Target, a DKNYY family protein from Flavobacterium: MKKLLSLFTFIVLCSCSEDYYENTDGYYQPSSYINPPVWIQGTWKDDKDRIIEFTEDELYYGYPLLPYKSVSSEILDYERYYQTEYNEYRDANVQEAELIDYYSIKYNAVNAPSKKFRFIKLSETKIESTDLMPGIYIRQNY
Starting binder, a 79-residue minibinder: DDKEFTFDELFKYTKKRLGLEDDKNEFVLYDKFAEFMYELIQTDKDFLTVDEKDGEYIYKLSEEKLKKISEWFEEWLKK

Predicted structure:
Amino acid sequence: MKKLLSLFTFIVLCSCSEDYYENTDGYYQPSSYINPPVWIQGTWKDDKDRIIEFTEDELYYGYPLLPYKSVSSEILDYERYYQTEYNEYRDANVQEAELIDYYSIKYNAVNAPSKKFRFIKLSETKIESTDLMPGIYIRQNY
Amino acid sequence: DDKEFTFDELFKYTKKRLGLEDDKNEFVLYDKFAEFMYELIQTDKDFLTVDEKDGEYIYKLSEEKLKKISEWFEEWLKK
Repeated sequence: MKKLLSLFTFIVLCSCSEDYYENTDGYYQPSSYINPPVWIQGTWKDDKDRIIEFTEDELYYGYPLLPYKSVSSEILDYERYYQTEYNEYRDANVQEAELIDYYSIKYNAVNAPSKKFRFIKLSETKIESTDLMPGIYIRQNY
Repeated sequence: DDKEFTFDELFKYTKKRLGLEDDKNEFVLYDKFAEFMYELIQTDKDFLTVDEKDGEYIYKLSEEKLKKISEWFEEWLKK
């Protein structure tokens, strides 16, 4: 019961931070879409050298020798495409959930299939991704 | 004769050949193409050359190999 109340409070606080950025030169950029918890921040690598990196306001992920992607860049690229090609504005949908030893992100552009990351903390140096990029990831040295 | 492509150019060419340019699933299709290309690069080290210029990867391959990527990706998607 108390854990669920803390989760609701956390979600409300994270939602309020989305309007932090101001537009420059007529180009809109939100301040952040997500706020990963401190315990997951850093760089993580699995046994296939796949990378997941969390910052205080972003998730980057990728494969060796390919471009990395981030949650915000994916959303912004899709939104900009619709504004440019069709003169339409379409909002993204982002849902975070944080529990003890648990963090998940579900996101999509409007009318697109959603993407979901879900992480379980196994130890201070080991997390498991259960949805996108599934596997065991080891924290990299600082 | 080999040409240089960015990853986005490889993806755009592949979408065009497969008739997937207007697919509302593009948000997910990019992830599948990235997974496919990672598997290809790891499995066949001589298929293409990957260089890095100014923090961006450049993929060097012939147009014939570019067509093969499209054909193999289409087959890969059936998995």

The structures and binding outcomes below are all computed, and none should be taken for a laboratory result.

The site on the target centers on a loop, Y63 to K69, that carries a tyrosine, two prolines, two leucines and a lysine. Beside it lie a helix with E74, D77, Y78 and Y81, and a strand with K115. In the starting model, the binder's helix 2 runs across much of this surface. Its F27 packs against E74 and K115, and the F27 backbone hydrogen-bonds to K115. D31 forms a salt bridge with K115 but sits near the like-charged E74. Y30 rests on K69, E35 on Y63, and Y38 on Y63 and P64. From helix 1, F7 covers L66 and P67. From the binder's strands, V50 and Y57 pack on L65, Y57 also meets L66, and Y59 packs on L66 while its side chain hydrogen-bonds to the backbone of L65.

Each trial changes the reference, meaning the best design so far. A mutation is carried forward only if the new design ranks better.

## Trial 1: F27Y

Problem: F27 is in helix 2 of the binder, facing the target's helix and K115. What does adding a hydroxyl to this ring do?

Solution: F27Y is predicted to be harmless, and the reference stays as it was. F27 packs on E74 and K115, with a backbone hydrogen bond to K115. Y27 keeps the K115 packing, swaps E74 for Y78 and loses the hydrogen bond. The aromatic ring is retained, which may be why the change costs so little.

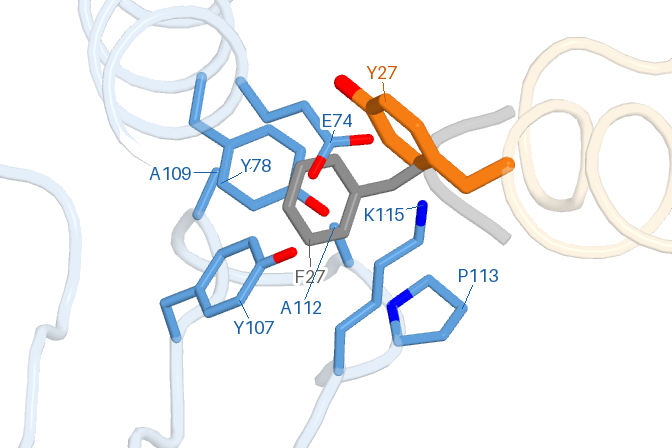
F27Y on the binder, old side chain gray and new one orange, with target residues in blue including E74, Y78 and K115. The close-ups each come from a single predicted structure, whose polar contacts are dashed; a bond that most other predictions lack is treated as absent in the text.

## Trial 2: E26I

Problem: E26, next to F27 in helix 2, has no steady contact with the target. What happens when this charged residue becomes a greasy one?

Solution: The prediction for E26I is helpful, so I26 joins the reference. The new side chain only grazes Y78, while the neighboring N25 now packs on P113. Isoleucine is probably more at ease than a charged glutamate beside a tyrosine, though contacts this light explain only part of the gain.

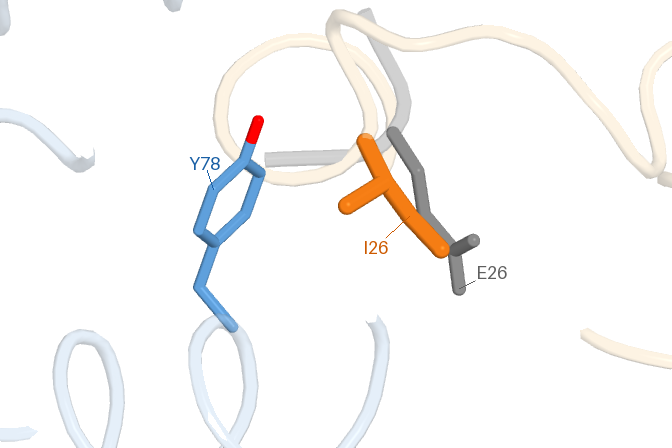
E26I on the binder, with the target's Y78.

## Trial 3: E35Y

Problem: E35, in the middle of helix 2, packs on Y63. Does an aromatic side chain serve better here than an acid?

Solution: Yes, E35Y is predicted to be helpful, and Y35 enters the reference. Residue 35 packs on Y63 before and after, so the partner is unchanged and only the chemistry differs. An uncharged ring likely suits a tyrosine better than a carboxylate does. Nearby, I26 now packs on Y81 and F27 on D77, while N25 lets go of P113.

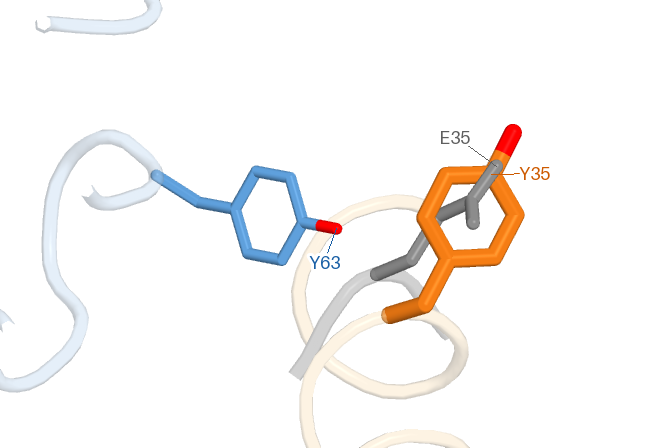
E35Y on the binder, with the target's Y63.

## Trial 4: I26A

Problem: I26 now packs on Y81. How much of that side chain is needed?

Solution: More than alanine offers: I26A is predicted to be harmful and is not kept. A26 has no steady contact with the target. N25 returns to P113, and F27 trades D77 for Y107 and K115, but these gains do not make up the difference. The likely reason is size, since alanine is too small to replace the lost packing.

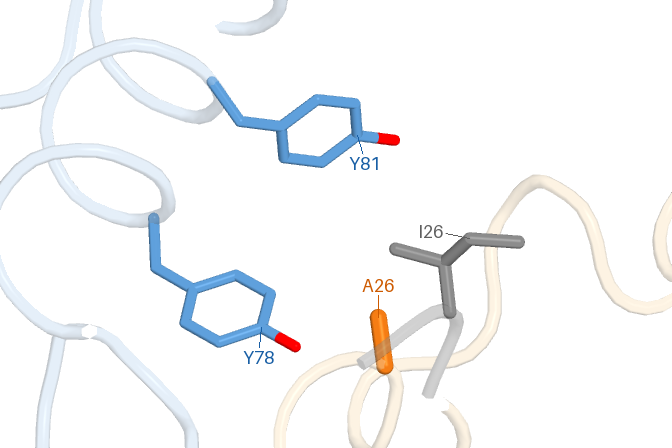
I26A on the binder, with the target's Y78 and Y81.

## Trial 5: D8Q

Problem: D8, in helix 1, has no steady contact with the target. Can a neutral, polar side chain find one, and does that matter?

Solution: It finds one, yet D8Q is predicted to be harmless, so the reference is unchanged. The Q8 side chain hydrogen-bonds to the backbone of the target's L13. The whole pose shifts as well, bringing F27 onto C16 and Y57 onto F10. The contacts do not show why these additions bring no net gain.

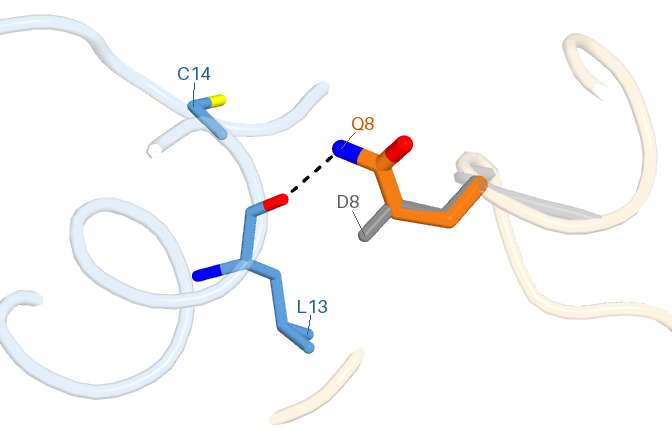
D8Q on the binder, with the target's L13 and C14.

## Trial 6: Y38L

Problem: Y38, in helix 2, packs on Y63, P64 and L66. Will another hydrophobic residue do the same job?

Solution: Apparently not. Y38L is predicted to be harmful, by a large margin, and Y38 stays. The model no longer settles on a trustworthy placement of the binder, so no new contacts can be read. Leucine is hydrophobic too, which suggests that what is missed is the broad aromatic ring of tyrosine, its hydroxyl, or both.

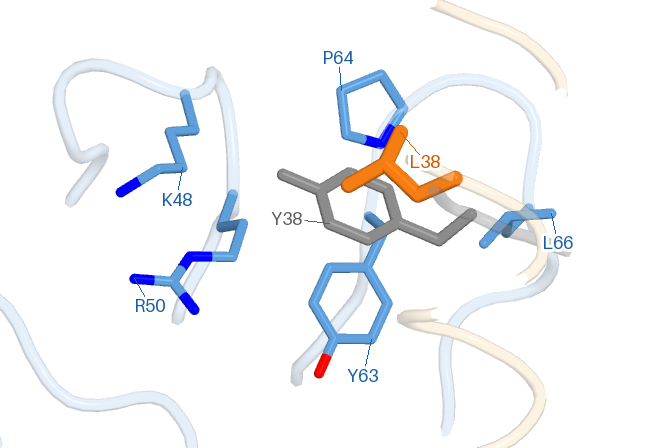
Y38L on the binder, with target residues including Y63, P64 and L66.

## Trial 7: E52D

Problem: E52, in strand 2, hydrogen-bonds to the target's S6. What if the acid is kept but the side chain is shortened?

Solution: E52D comes out as harmless in the predictions, and the reference remains in place. D52 has no steady contact with the target, perhaps because its side chain is shorter. The bond to S6 is lost with no clear penalty, so it seems to contribute little.

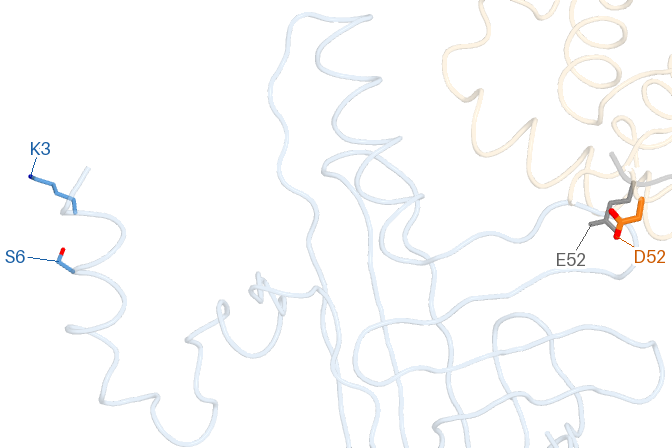
E52D on the binder, with the target's K3 and S6.

## Trial 8: F27M

Problem: F27 now packs on D77, Y78 and Y81. Can flexible methionine replace the ring?

Solution: F27M is predicted to be harmful, and F27 is retained. M27 makes only light contact with K69 and D77, and I26 loses its packing on Y81. Methionine is hydrophobic but not aromatic. Since tyrosine was tolerated at this position, a ring may be what this tyrosine-rich surface favors.

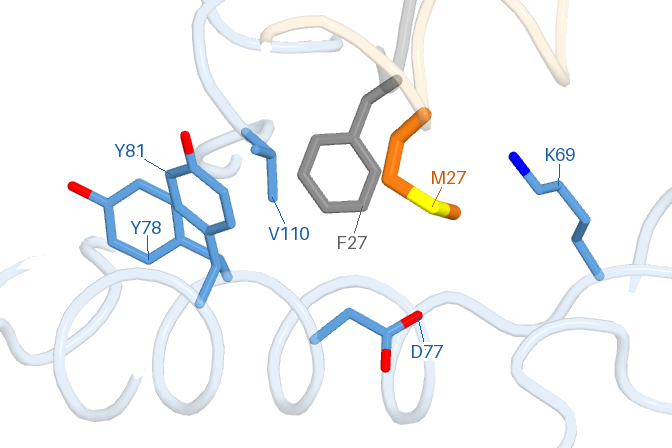
F27M on the binder, with target residues including D77, Y78 and Y81.

## Trial 9: Y30F, Y35F, I41L

Problem: Three helix 2 residues change together. Two tyrosines lose their hydroxyls, and an isoleucine becomes its isomer. Is the set tolerated?

Solution: As a set, these mutations are predicted to be harmful, and none is carried forward. F30 still packs on K69 and F35 on Y63. Residue 41 touched L65 and L66 lightly and now touches only L65. Such small differences hardly account for the result, and the trial cannot say which mutation is to blame.

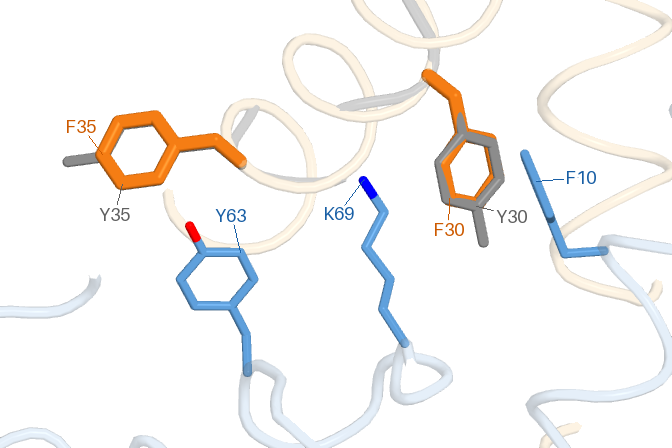
Y30F and Y35F on the binder, with the target's F10, Y63 and K69.

## Trial 10: A34L

Problem: A34, in helix 2, packs on Y63. Is there room for a larger side chain?

Solution: There seems to be, because A34L is predicted to be helpful, and L34 joins the reference. L34 keeps Y63 and adds L66 and K69, while Y59 also packs on L66. The longer hydrophobic side chain probably covers more of the loop than alanine can.

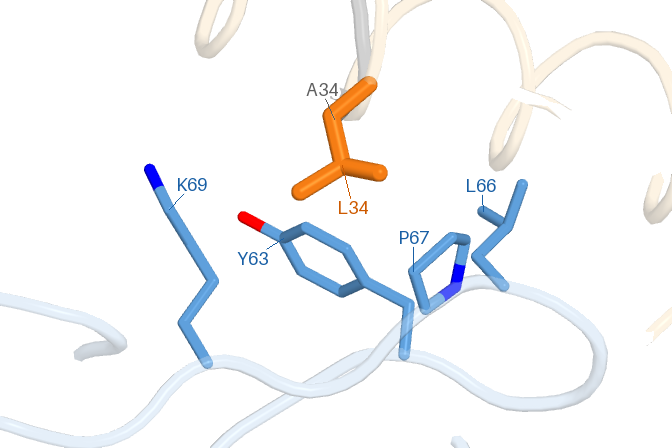
A34L on the binder, with the target's Y63, L66, P67 and K69.

## Trial 11: Y35L, E52K, Y57F

Problem: Y35 in helix 2 becomes leucine, E52 in strand 2 reverses its charge, and Y57 in strand 3 loses its hydroxyl. What is the combined effect?

Solution: Together the three are predicted to be helpful, and all enter the reference. L35 still packs on Y63, and F57 still packs on L65 and L66. Residue 52 has no steady contact with the target before or after. Elsewhere, D31 gains packing on K69 and M37 on L66, while Y38 loses L66. The gain belongs to the set, as nothing here separates its members.

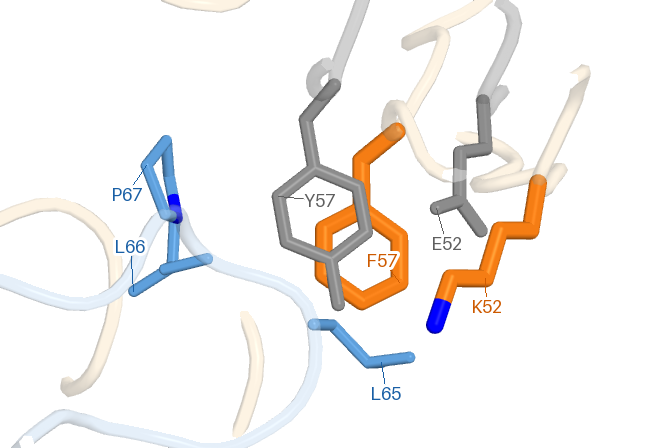
Y57F and E52K on the binder, with the target's L65, L66 and P67.

## Trial 12: F27M

Problem: The surroundings of F27 have changed, and it now packs on D77, Y81 and V110. Does methionine fare differently in this setting?

Solution: No, F27M is again predicted to be harmful, and the reference keeps F27. This time M27 packs well, on D77, Y78 and Y81, but V110 is lost. So are the hydrogen bond from the K24 backbone to N111 and the packing of D31 on K69. The repeat supports the inference that an aromatic ring suits this spot.

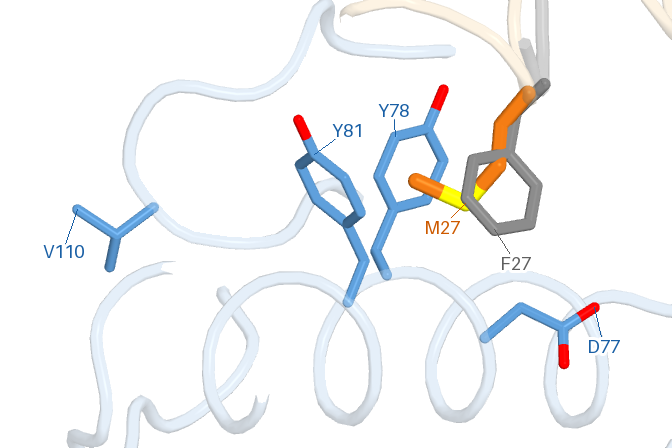
F27M on the binder, with the target's D77, Y78, Y81 and V110.

## Trial 13: L35F, M37D, Y38Q

Problem: Three neighbors in helix 2 change at once. L35 packs on Y63, M37 on L66, and Y38 on Y63 and P64. What follows when two of them become polar or charged?

Solution: This combination is predicted to be harmful, and severely so; the reference is unchanged. The model loses any dependable placement against the target. An acid in place of M37 and an amide in place of Y38 are both likely to be poor matches for a largely hydrophobic loop, but the mutations' shares cannot be separated.

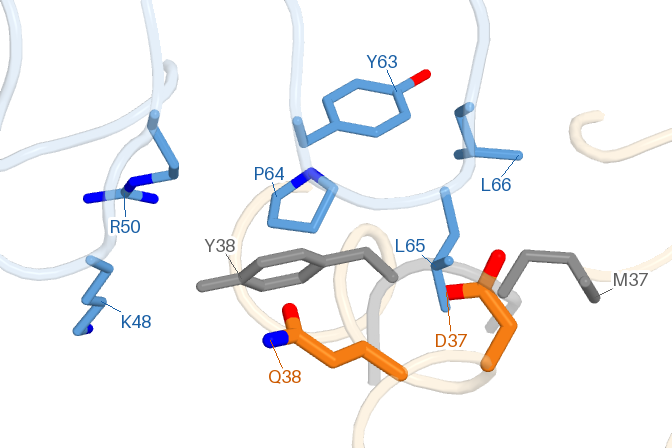
Y38Q and M37D on the binder, with target residues including Y63, P64 and L66.

## Trial 14: Y59P

Problem: Y59, in strand 3, packs on L66, and its side chain hydrogen-bonds to the backbone of L65. What does proline do here?

Solution: Y59P is predicted to be strongly harmful and is dropped. The binder no longer has a reliable modelled position. Proline cannot supply the tyrosine's side-chain hydrogen bond, and it often disrupts strands, so lost contact and a disturbed fold are both plausible causes.

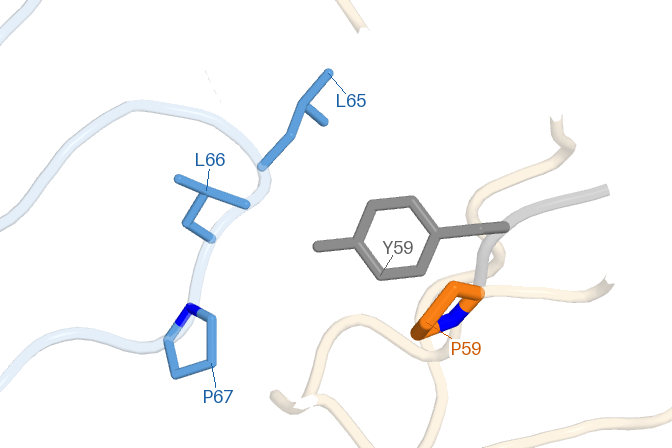
Y59P on the binder, with the target's L65, L66 and P67.

## Trial 15: L35E

Problem: L35 packs on Y63. What if the acid found here in the starting design returns?

Solution: L35E is predicted to be harmful, so L35 stays. E35 meets Y63 only lightly. F27 gains Y78 and V28 gains P113, but F27 loses V110, D31 loses K69, and the K24 backbone loses its hydrogen bond to N111. As in E35Y, the uncharged side chain ranks above the acid, probably because a charge gains little from packing on Y63.

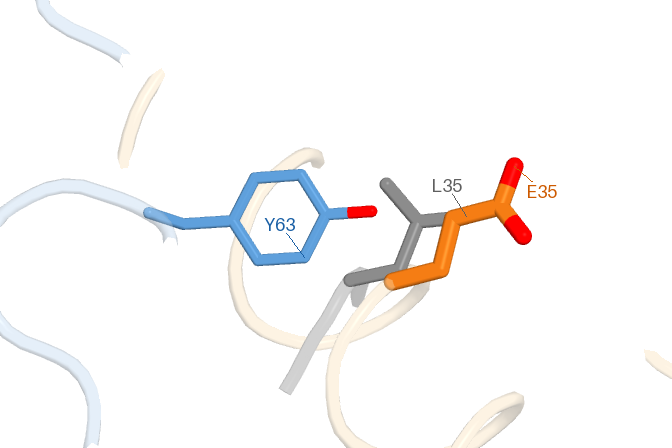
L35E on the binder, with the target's Y63.

## Trial 16: I41M, Q42N, F57E

Problem: I41 packs on L66, Q42 lightly touches P64, and F57 in strand 3 packs on L65 and L66. What happens when the first two change modestly and the third becomes an acid?

Solution: The set is predicted to be very harmful, and the reference stands. M41 packs on both L65 and L66, N42 has no steady contact, and E57 only skims the two leucines. A charge facing leucines is a plausible problem, but the trial does not isolate it. F27 also gains Y78 while losing V110, D31 loses K69, and the K24 backbone hydrogen bond to N111 disappears.

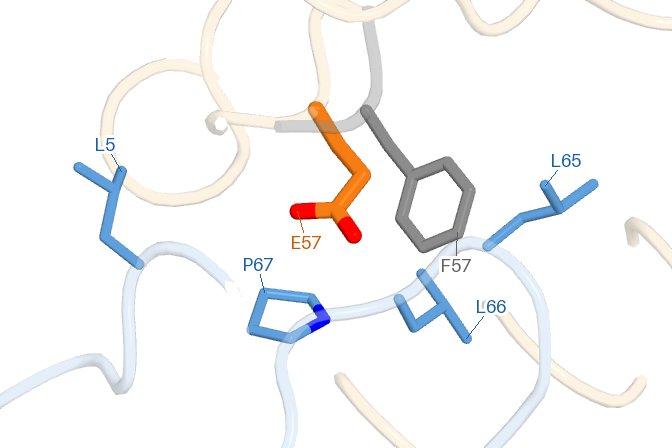
F57E on the binder, with the target's L5, L65, L66 and P67.

## The final design

The best design is the reference that emerged from trial 11. It differs from the start by E26I, A34L, E35L, E52K and Y57F, and is predicted to bind far better than the starting design.

Final binder: DDKEFTFDELFKYTKKRLGLEDDKNIFVLYDKFLLFMYELIQTDKDFLTVDKKDGEFIYKLSEEKLKKISEWFEEWLKK

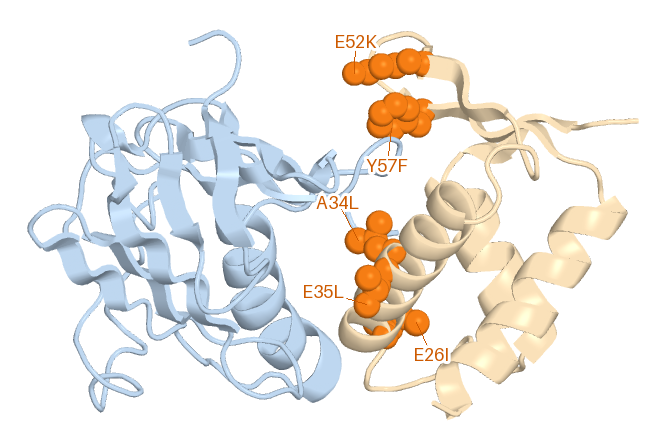
The whole final complex, target pale blue and binder pale orange, with the side chains that differ from the start shown as orange spheres.

## What this target wants from a binder

The predictions favor a helix that lays hydrophobic and aromatic side chains along the Y63 to K69 loop, backed by a strand at L65 and L66.

Position 38 appears to need tyrosine, against Y63 and P64: leucine alone was very costly, and glutamine failed as part of a set. Position 59 also favors tyrosine, which packs on L66 and hydrogen-bonds to the L65 backbone; proline is to be avoided. Position 27 favors an aromatic residue near D77 and Y81. Tyrosine matched phenylalanine in an early reference, while methionine ranked worse twice.

At position 35, facing Y63, an uncharged side chain is favored over glutamate. Leucine is in the best design, but its edge over tyrosine was never tested alone. Position 34 favors leucine over alanine, and position 26 favors isoleucine over glutamate or alanine. At position 57, phenylalanine serves well against L65 and L66, and an acid is best avoided, though that evidence comes from a mixed set.

Polar additions at the edge, such as D8Q, brought no predicted gain. F7, D31 and V50 keep their contacts in the final model, with D31 bridging K69 and K115, but they were never varied, so their importance remains open.